# An antibody Fv against a Chloroflexota DUF3892 domain-containing protein

The binder covers a surface of the target where several strands meet the neighbouring loops and the C-terminal tail. Charged side chains lie beside hydrophobic ones across this patch. All structures and binding outcomes described here come from computation, and none has been tested experimentally.

Target sequence: MGTKKLDGLVEAVRYGPDGDIVAVRMYERRGPTYSDSKIISREELVKRLKKGQTIVAGERKMYLASTFQVRFPIRLAGEKGREKLVTTQETPPPHDQLDGVPVF

Starting Fv: VH: EVQLQQSGPELEKPGASVKISCKASGYTFTDYAMNWVKQSNGKSLEWIGNILPLFDLTSYNQKFKGRATLTVDKSSSTAYMQLKSLTSEDSAVYYCARKAFGYSALDYWGQGTTLTVSS VL: DIQMTQSPASLSASVGETVTITCRASKNILNVLAWYQQKQGKSPQLLVYNANNLEEGVPSRFSGSGSGTQFSLKINSLQPEDFGSYYCQHIFKNRTTFGGGTKLEIK

The predicted pose of the binder on its target:
């Protein structure tokens, strides 16, 4: 919904031993098309979000041409310099927590 | 096509260590976390931990932390679980199981390795 | 931590009957729940992922349902090969938690 194009779609996430995200696997917009999924570090994901990119969690539909199912936005929450990556949470968790996103 | 082939049965004494292998084939080994699961004589399944070969990242069940060590050999697509300081309570069947990509489930399982620890 | 409470612990049923096994999560886990079947002497096999999606090759007489904290596995028209143990499972971040299991016995 809405008129903005998605800049990226995250299909899976990997957490590190401290409970924060190490990396995500996501599709990236390249002009009118999207890349194959690739691994993006936490640092890079945060940079893109701070630049105002629209990045969501979702999945690519198999056997349906060029279809993504968008489930949740990916957001930064919490105090500046201590932001956490979240999906639906209103209150920032103590560590990154992308509820509803499968791990890889 | 995807197969996880585990090493054979082990018989050990208390206090010893054991290392069980799980050779993977039919997929890109480094892209999928490998999980290890214990099953004691028809009891519930207990998760031991997992390793993501791409980053050599491990996560452990606190119950097994310090006794279990998960490693991989990327060149042979083989995962290993070492368990130290064995007791009779470690007698069980141990499974390796692959975490599905894009789904929160373990989609392929090894055949299991029986460990018997007896004094 | 999230606990998975599975019921019943055991169940006796006849071929041709319909049975339902339930799994309750201690916290809202959305649809992040899987079901496994383990036949005697075999490794577990994935039946259902994301609460209601059948794994490829699983007969359509199996179905999963639920979200949040309450989940069910339904087996219609039981066949002889359906007897065994069933487990629910949840993954939170990198950690996996299994339910206690349900042993489904003939008769």
């Amino acid at each position: 919904m809405g008129t903005k194009k998605l800049d990226g779609l995250v299909e899976a996430v990997r957490y590190g031993p401290d409970g924060d995200i190490v990396a995500v696997r996501m599709y990236e917009r390249r002009g009118p098309t999207y890349s194959d999924s690739k691994i993006i570090s936490r640092e890079e994901l945060v940079k893109r979000l701070k630049k105002g990119q629209t990045i969501v969690a979702g999945e690519r539909k198999m056997y349906l041409a060029s279809t993504f199912q968008v489930r949740f936005p990916i957001r930064l929450a919490g105090e500046k310099g201590r932001e956490k990556l979240v999906t639906t949470q209103e209150t920032p968790p103590p560590h990154d927590q992308l509820d509803g996103v499968p791990v890889f | 096509e995807v197969q996880l082939q585990q090493s054979g049965p082990e018989l050990e004494k208390p206090g010893a260590s054991v290392k069980i292998s799980c050779k993977a084939s039919g997929y890109t080994f480094t892209d999928y976390a490998m999980n290890w699961v214990k099953q004691s004589n028809g009891k519930s399944l207990e998760w031991i931990g997992n390793i993501l070969p791409l980053f050599d990242l491990t996560s452990y069940n606190q119950k097994f932390k310090g006794r279990a060590t998960l490693t991989v050999d990327k060149s042979s697509s083989t995962a290993y679980m070492q368990l130290k300081s064995l007791t009779s309570e470690d007698s069980a069947v141990y499974y390796c199981a692959r975490k599905a990509f894009g789904y929160s489930a373990l989609d392929y399982w090894g055949q299991g390795t029986t460990l018997t620890v007896s004094s | 931590d999230i606990q998975m409470t599975q019921s019943p612990a055991s169940l006796s049923a006849s071929v041709g009957e319909t049975v339902t096994i339930t799994c309750r999560a201690s916290k809202n886990i959305l649809n992040v729940l899987a079901w496994y079947q383990q036949k005697q002497g075999k490794s577990p096999q994935l039946l259902v992922y994301n609460a209601n999606n059948l794994e490829e090759g699983v007969p359509s007489r199996f179905s999963g349902s639920g979200s949040g904290t309450q989940f069910s596995l339904k087996i219609n028209s039981l066949q002889p090969e359906d007897f065994g143990s069933y487990y629910c499972q949840h993954i939170f971040k990198n950690r996996t938690t299994f339910g206690g299991g349900t042993k489904l016995e003939i008769k």

Numbering runs sequentially along each chain. Binder residues carry the prefix VH or VL, and each step is compared with the incumbent, the best design so far.

## Step 1: VH T58P/VL L30Y

VH T58 in CDR-H2 grazes target R14, while VL L30 in CDR-L1 rests against target D99. The double swap ranks lower and gives no reliable pose. Proline may distort CDR-H2, or tyrosine may crowd the target loop, but the effects cannot be separated.

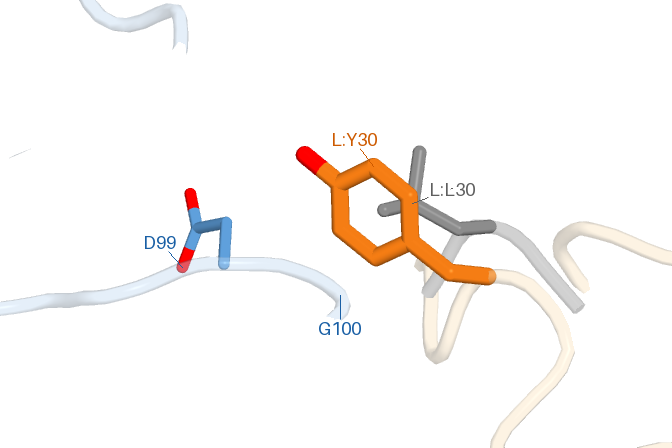
VL L30Y near target D99 and G100, with the old side chain in gray, the new one in orange and target residues in blue. Here and below, any dashes link polar atoms that lie close in one sampled model; the text counts only contacts that most of the models share.

## Step 2: VH L52D

VH L52 in CDR-H2 lies against target R14 and F104. With aspartate here, computed binding goes down and the pose becomes uncertain. Although a carboxylate could pair with arginine, it probably replaces nonpolar contact poorly beside a phenyl ring.

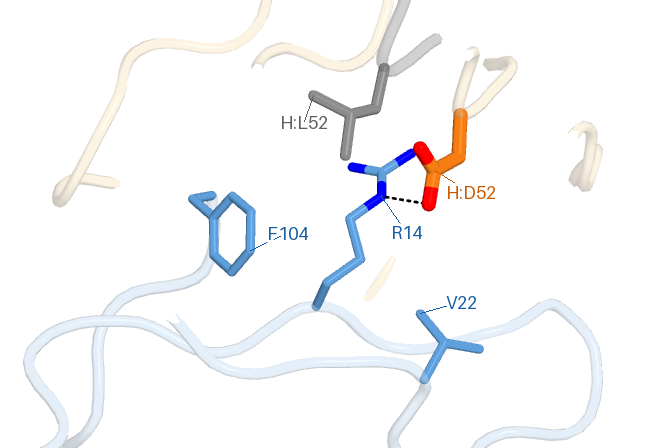
VH L52D beside target R14, V22 and F104.

## Step 3: VH L57R

VH L57, also in CDR-H2, contacts target R14 and V22 and hydrogen-bonds to R14 through its backbone. The arginine variant scores below the incumbent and cannot be placed with confidence. Repulsion from target R14 is a plausible cause.

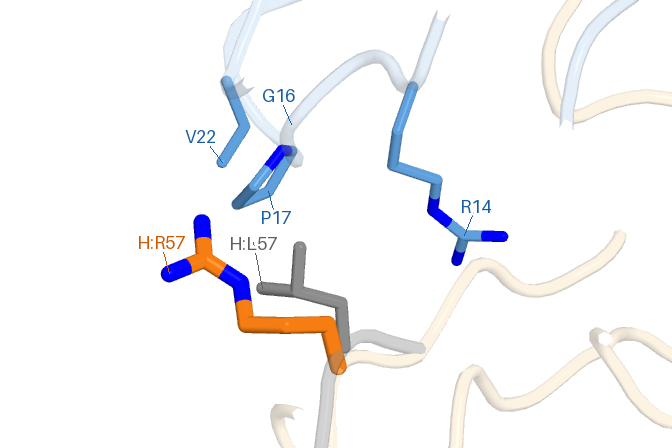
VH L57R, laid onto the earlier design's pose, with target R14, G16, P17 and V22.

## Step 4: VH L52I

Isoleucine preserves the size and hydrophobicity of VH L52, which touches target R14 and F104. The swap is predicted to weaken binding, and no dependable pose emerges. Isoleucine branches closer to the backbone, suggesting that shape matters here as well as hydrophobicity.

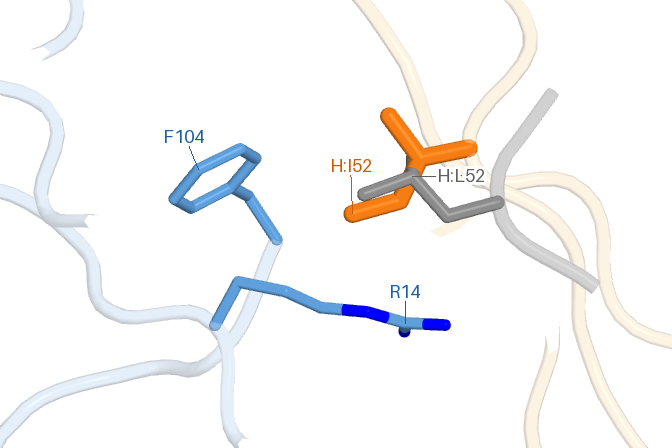
VH L52I beside target R14 and F104.

## Step 5: VH F55L

VH F55 in CDR-H2 sets its ring against target V22 and A23. With leucine, the modelled interface improves, and this variant becomes the incumbent. VH L55 only brushes target A23, so the contacts do not explain the gain. The smaller side chain may let the loop settle more easily.

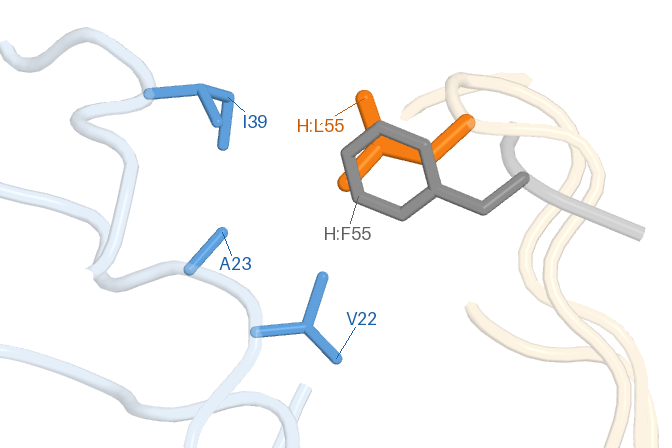
VH F55L with target V22, A23 and I39.

## Step 6: VH L52G

Glycine removes the side chain with which VH L52 meets target R14 and F104. Computed binding drops sharply, with no trustworthy pose. An empty space and a more flexible loop could both contribute.

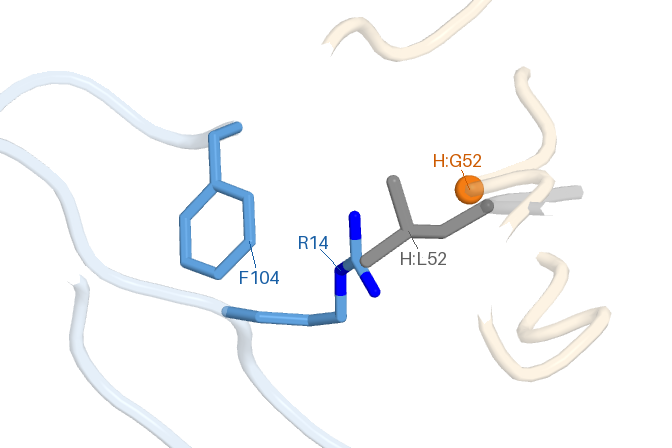
VH L52G beside target R14 and F104.

## Step 7: VH L52P

Proline puts a compact ring in place of the leucine contacting target R14 and F104. The variant ranks lower, and its placement is unresolved. Proline likely lacks leucine's reach and may also bend CDR-H2.

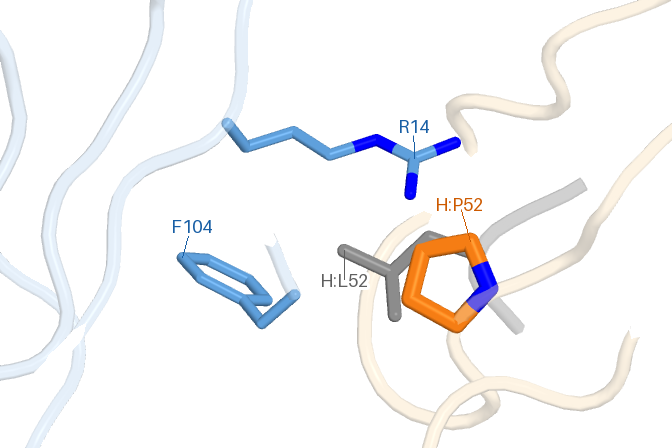
VH L52P beside target R14 and F104.

## Step 8: VH D31P/L57F

VH D31 in CDR-H1 forms a salt bridge with target R25 in the starting design but only skims it in the incumbent. VH L57 still contacts target R14 and V22. The pair scores far below the incumbent and yields no credible pose. A constrained CDR-H1, a bulky ring beside target R14, or both could be responsible.

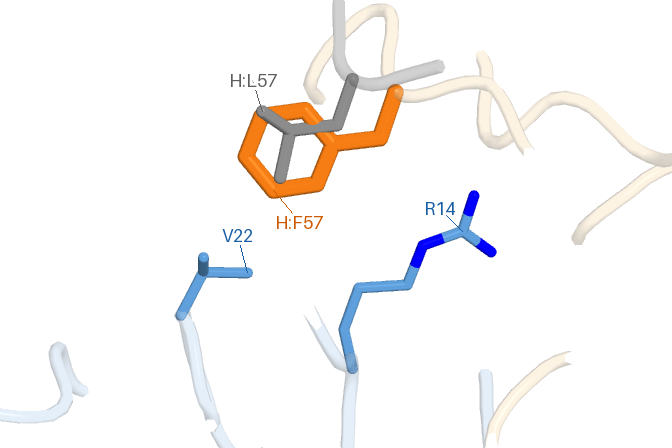
VH L57F with target R14 and V22.

## Step 9: VH F101Q

VH F101 in CDR-H3 lies across target strand residues E11 and R25. Glutamine leaves computed binding essentially unchanged, and the incumbent stays. VH Q101 makes only marginal contact with target R25, which suggests that the phenyl ring alone gains little on this charged pair.

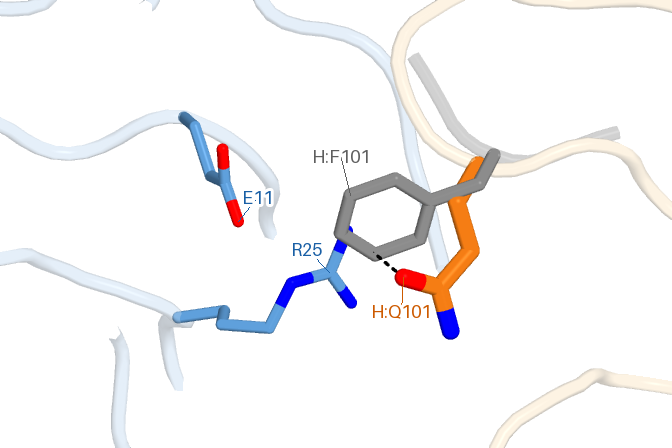
VH F101Q with target E11 and R25.

## Step 10: VH L57D/F101Y

VH L57 contacts target R14 and V22, and VH F101 covers target E11 and R25. Together, the swaps are predicted to strengthen binding, and both carry forward alongside VH L55.

VH D57 keeps the backbone hydrogen bond to target R14 and adds a salt bridge. VH Y101 retains the ring contacts, hydrogen-bonds to target E11 and S37, and bonds through its backbone to target R25. Both swaps plausibly suit their charged surroundings, though neither is tested alone.

Elsewhere, VH K99 gains contact with target F104, while VH S104 and VL I91 engage target V103. VL F92 loses target Q97, and VL N94 loses its contact with target R14 and its hydrogen bond to Y15.

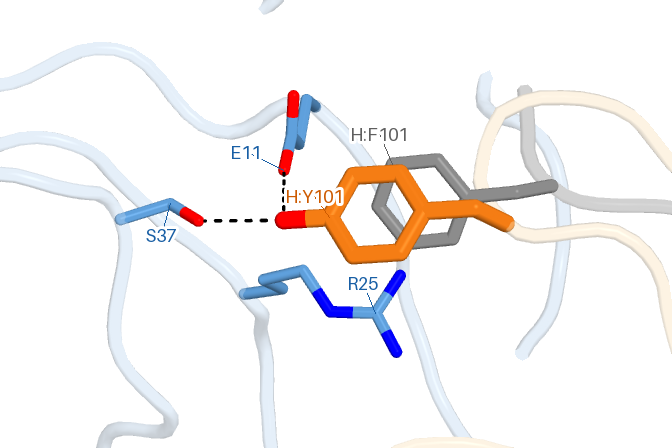
VH F101Y with target E11, R25 and S37.

## Step 11: VH A100L

VH A100 in CDR-H3 makes no persistent contact with the target. With leucine, the modelled interface deteriorates severely and the pose is indeterminate. Lost contacts cannot account for this, but the extra bulk may displace the adjacent VH K99 and Y101.

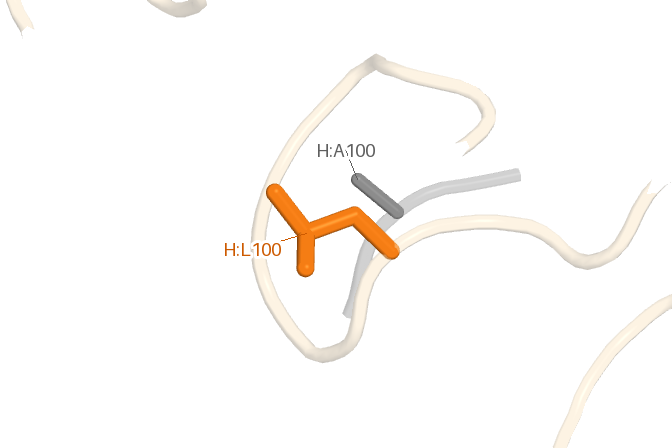
VH A100L, with no target residue close enough to be drawn.

## Step 12: VH D31E

VH D31 now hydrogen-bonds to target R25 through its backbone. Glutamate scores about level with the incumbent and is not adopted. The same bond persists, as expected for an interaction that does not depend on side-chain length.

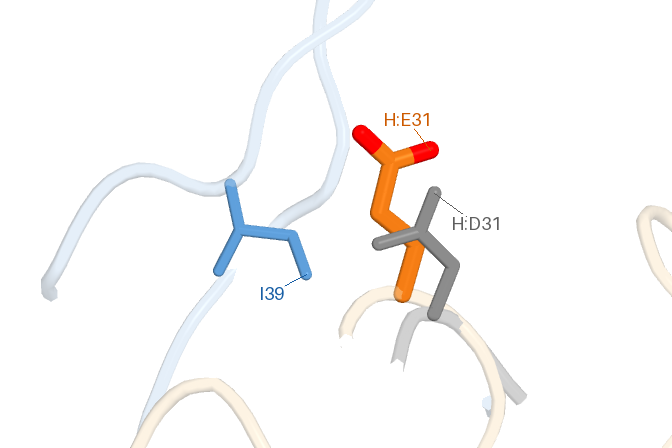
VH D31E near target I39.

## Step 13: VH L52E/VL K93F

VH L52 touches target R14 and F104. VL K93 in CDR-L3 lies along target Y15 and hydrogen-bonds to the backbone of G19 and D96. The combination ranks much lower, without a reliable pose. Glutamate may share aspartate's drawbacks at VH 52, and phenylalanine cannot donate lysine's hydrogen bonds, but their shares of the loss are unknown.

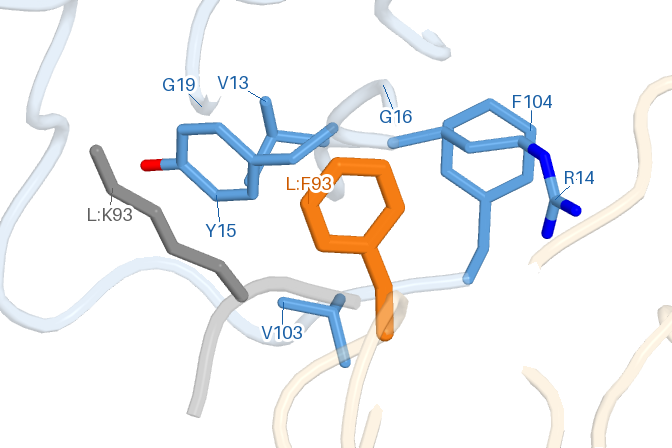
VL K93F, laid onto the earlier design's pose, with nearby target residues including R14, Y15, G19 and F104.

## Step 14: VH L52P/K99Q

VH L52 and the CDR-H3 residue VH K99 both contact target F104, with the former also touching R14 and the latter V103. Computed binding goes down steeply, and the pose is again uncertain. VH L52P is already unfavorable alone in an earlier incumbent, so the effect of glutamine remains unclear.

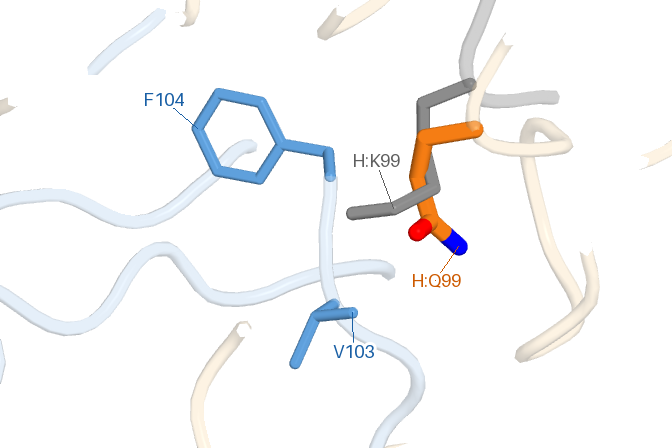
VH K99Q with target V103 and F104.

## Step 15: VH A33V

VH A33 in CDR-H1 sits at the edge of contact with target R14 and F104. The valine variant scores below the incumbent. VH V33 presses against target F104, and VH L52 gains contact with target I39. Added contact does not explain a loss, although valine might push its neighbours out of a better arrangement.

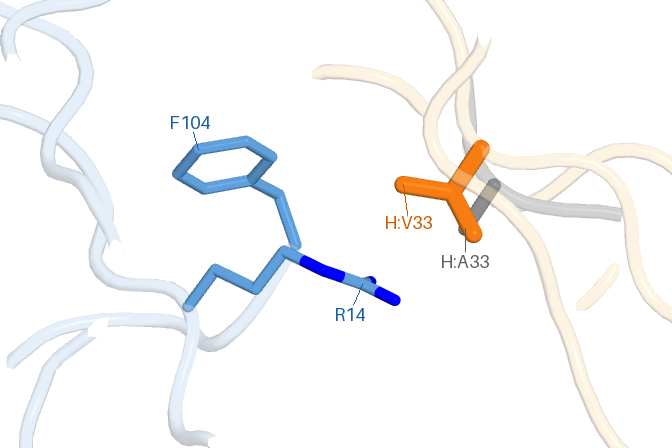
VH A33V with target R14 and F104.

## Step 16: VH S104D

VH S104 in CDR-H3 hydrogen-bonds to the backbone of target V103. Aspartate is predicted to strengthen binding greatly, and the variant becomes the incumbent.

VH D104 retains a hydrogen bond to that backbone and also rests against target P102. A carboxylate is a strong acceptor for backbone NH groups and may hold the tail more firmly. VH D31 regains its salt bridge with target R25, and VH D57 lies closer against target R14. Meanwhile, VH K99 loses target F104, VH Y101 loses its bond to target S37, and VL I91 loses target V103. The gain may therefore reflect a wider adjustment of the interface.

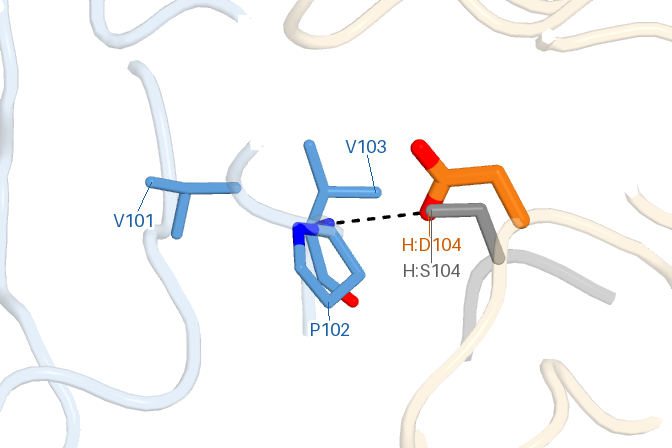
VH S104D with target V101, P102 and V103.

## Step 17: VH K99L/VL E55L

VH K99 contacts target V103 and hydrogen-bonds to its backbone, whereas VL E55 in CDR-L2 has no lasting target contact. The pair ranks about the same as the incumbent and is not retained. VH L99 lies against target V103 and F104, and VL L55 stays clear of the target. Hydrophobic contact may offset the lost hydrogen bond, though neither swap is isolated.

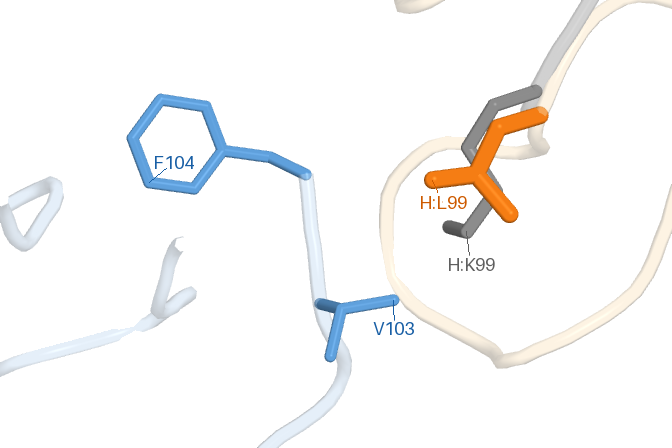
VH K99L with target V103 and F104.

## The best design

The best design carries VH F55L/L57D/F101Y/S104D with VL unchanged. It ranks far above the start, and its interface is predicted with confidence.

Final Fv: VH: EVQLQQSGPELEKPGASVKISCKASGYTFTDYAMNWVKQSNGKSLEWIGNILPLLDDTSYNQKFKGRATLTVDKSSSTAYMQLKSLTSEDSAVYYCARKAYGYDALDYWGQGTTLTVSS VL: DIQMTQSPASLSASVGETVTITCRASKNILNVLAWYQQKQGKSPQLLVYNANNLEEGVPSRFSGSGSGTQFSLKINSLQPEDFGSYYCQHIFKNRTTFGGGTKLEIK

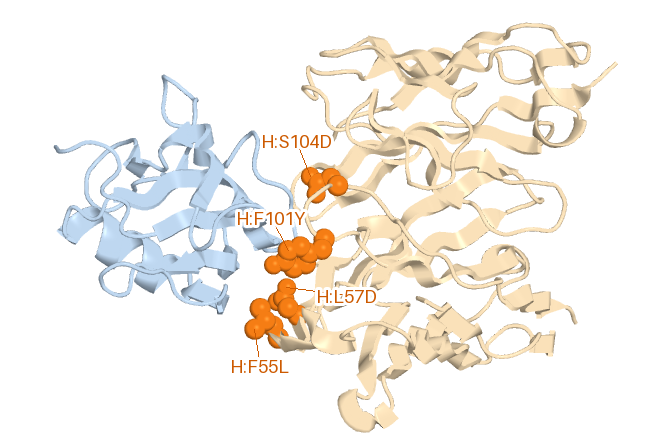
The whole final complex, with the target in pale blue, the binder in pale orange and side chains that differ from the start as orange spheres.

## What the predictions favor on this target

Target R14 and the tail from P102 to F104 form the core of the modelled interface. The predictions favor leucine at VH 52, against target R14 and F104, and aspartate at VH 104, beside the tail backbone, which gives the largest gain. Aspartate at VH 57, paired with target R14, and tyrosine at VH 101, over target E11 and R25, are favored as a pair. Leucine is preferred to phenylalanine at VH 55.

Around this core, VH N50 hydrogen-bonds to target R14, VH L54 covers target I39, and VL K93 bonds to the backbone of target G19 and D96. VH 31, near target R25, accepts either acidic residue. VH 99, against target V103, accommodates lysine or, at least alongside VL E55L, leucine.

The predictions disfavor every tested replacement of VH L52, arginine at VH 57, and added bulk at VH 33 or VH 100. Prolines at VH 31 and VH 58, and aromatic rings at VH 57, VL 30 and VL 93, appear only in lower-ranking pairs, so the case against each is less certain.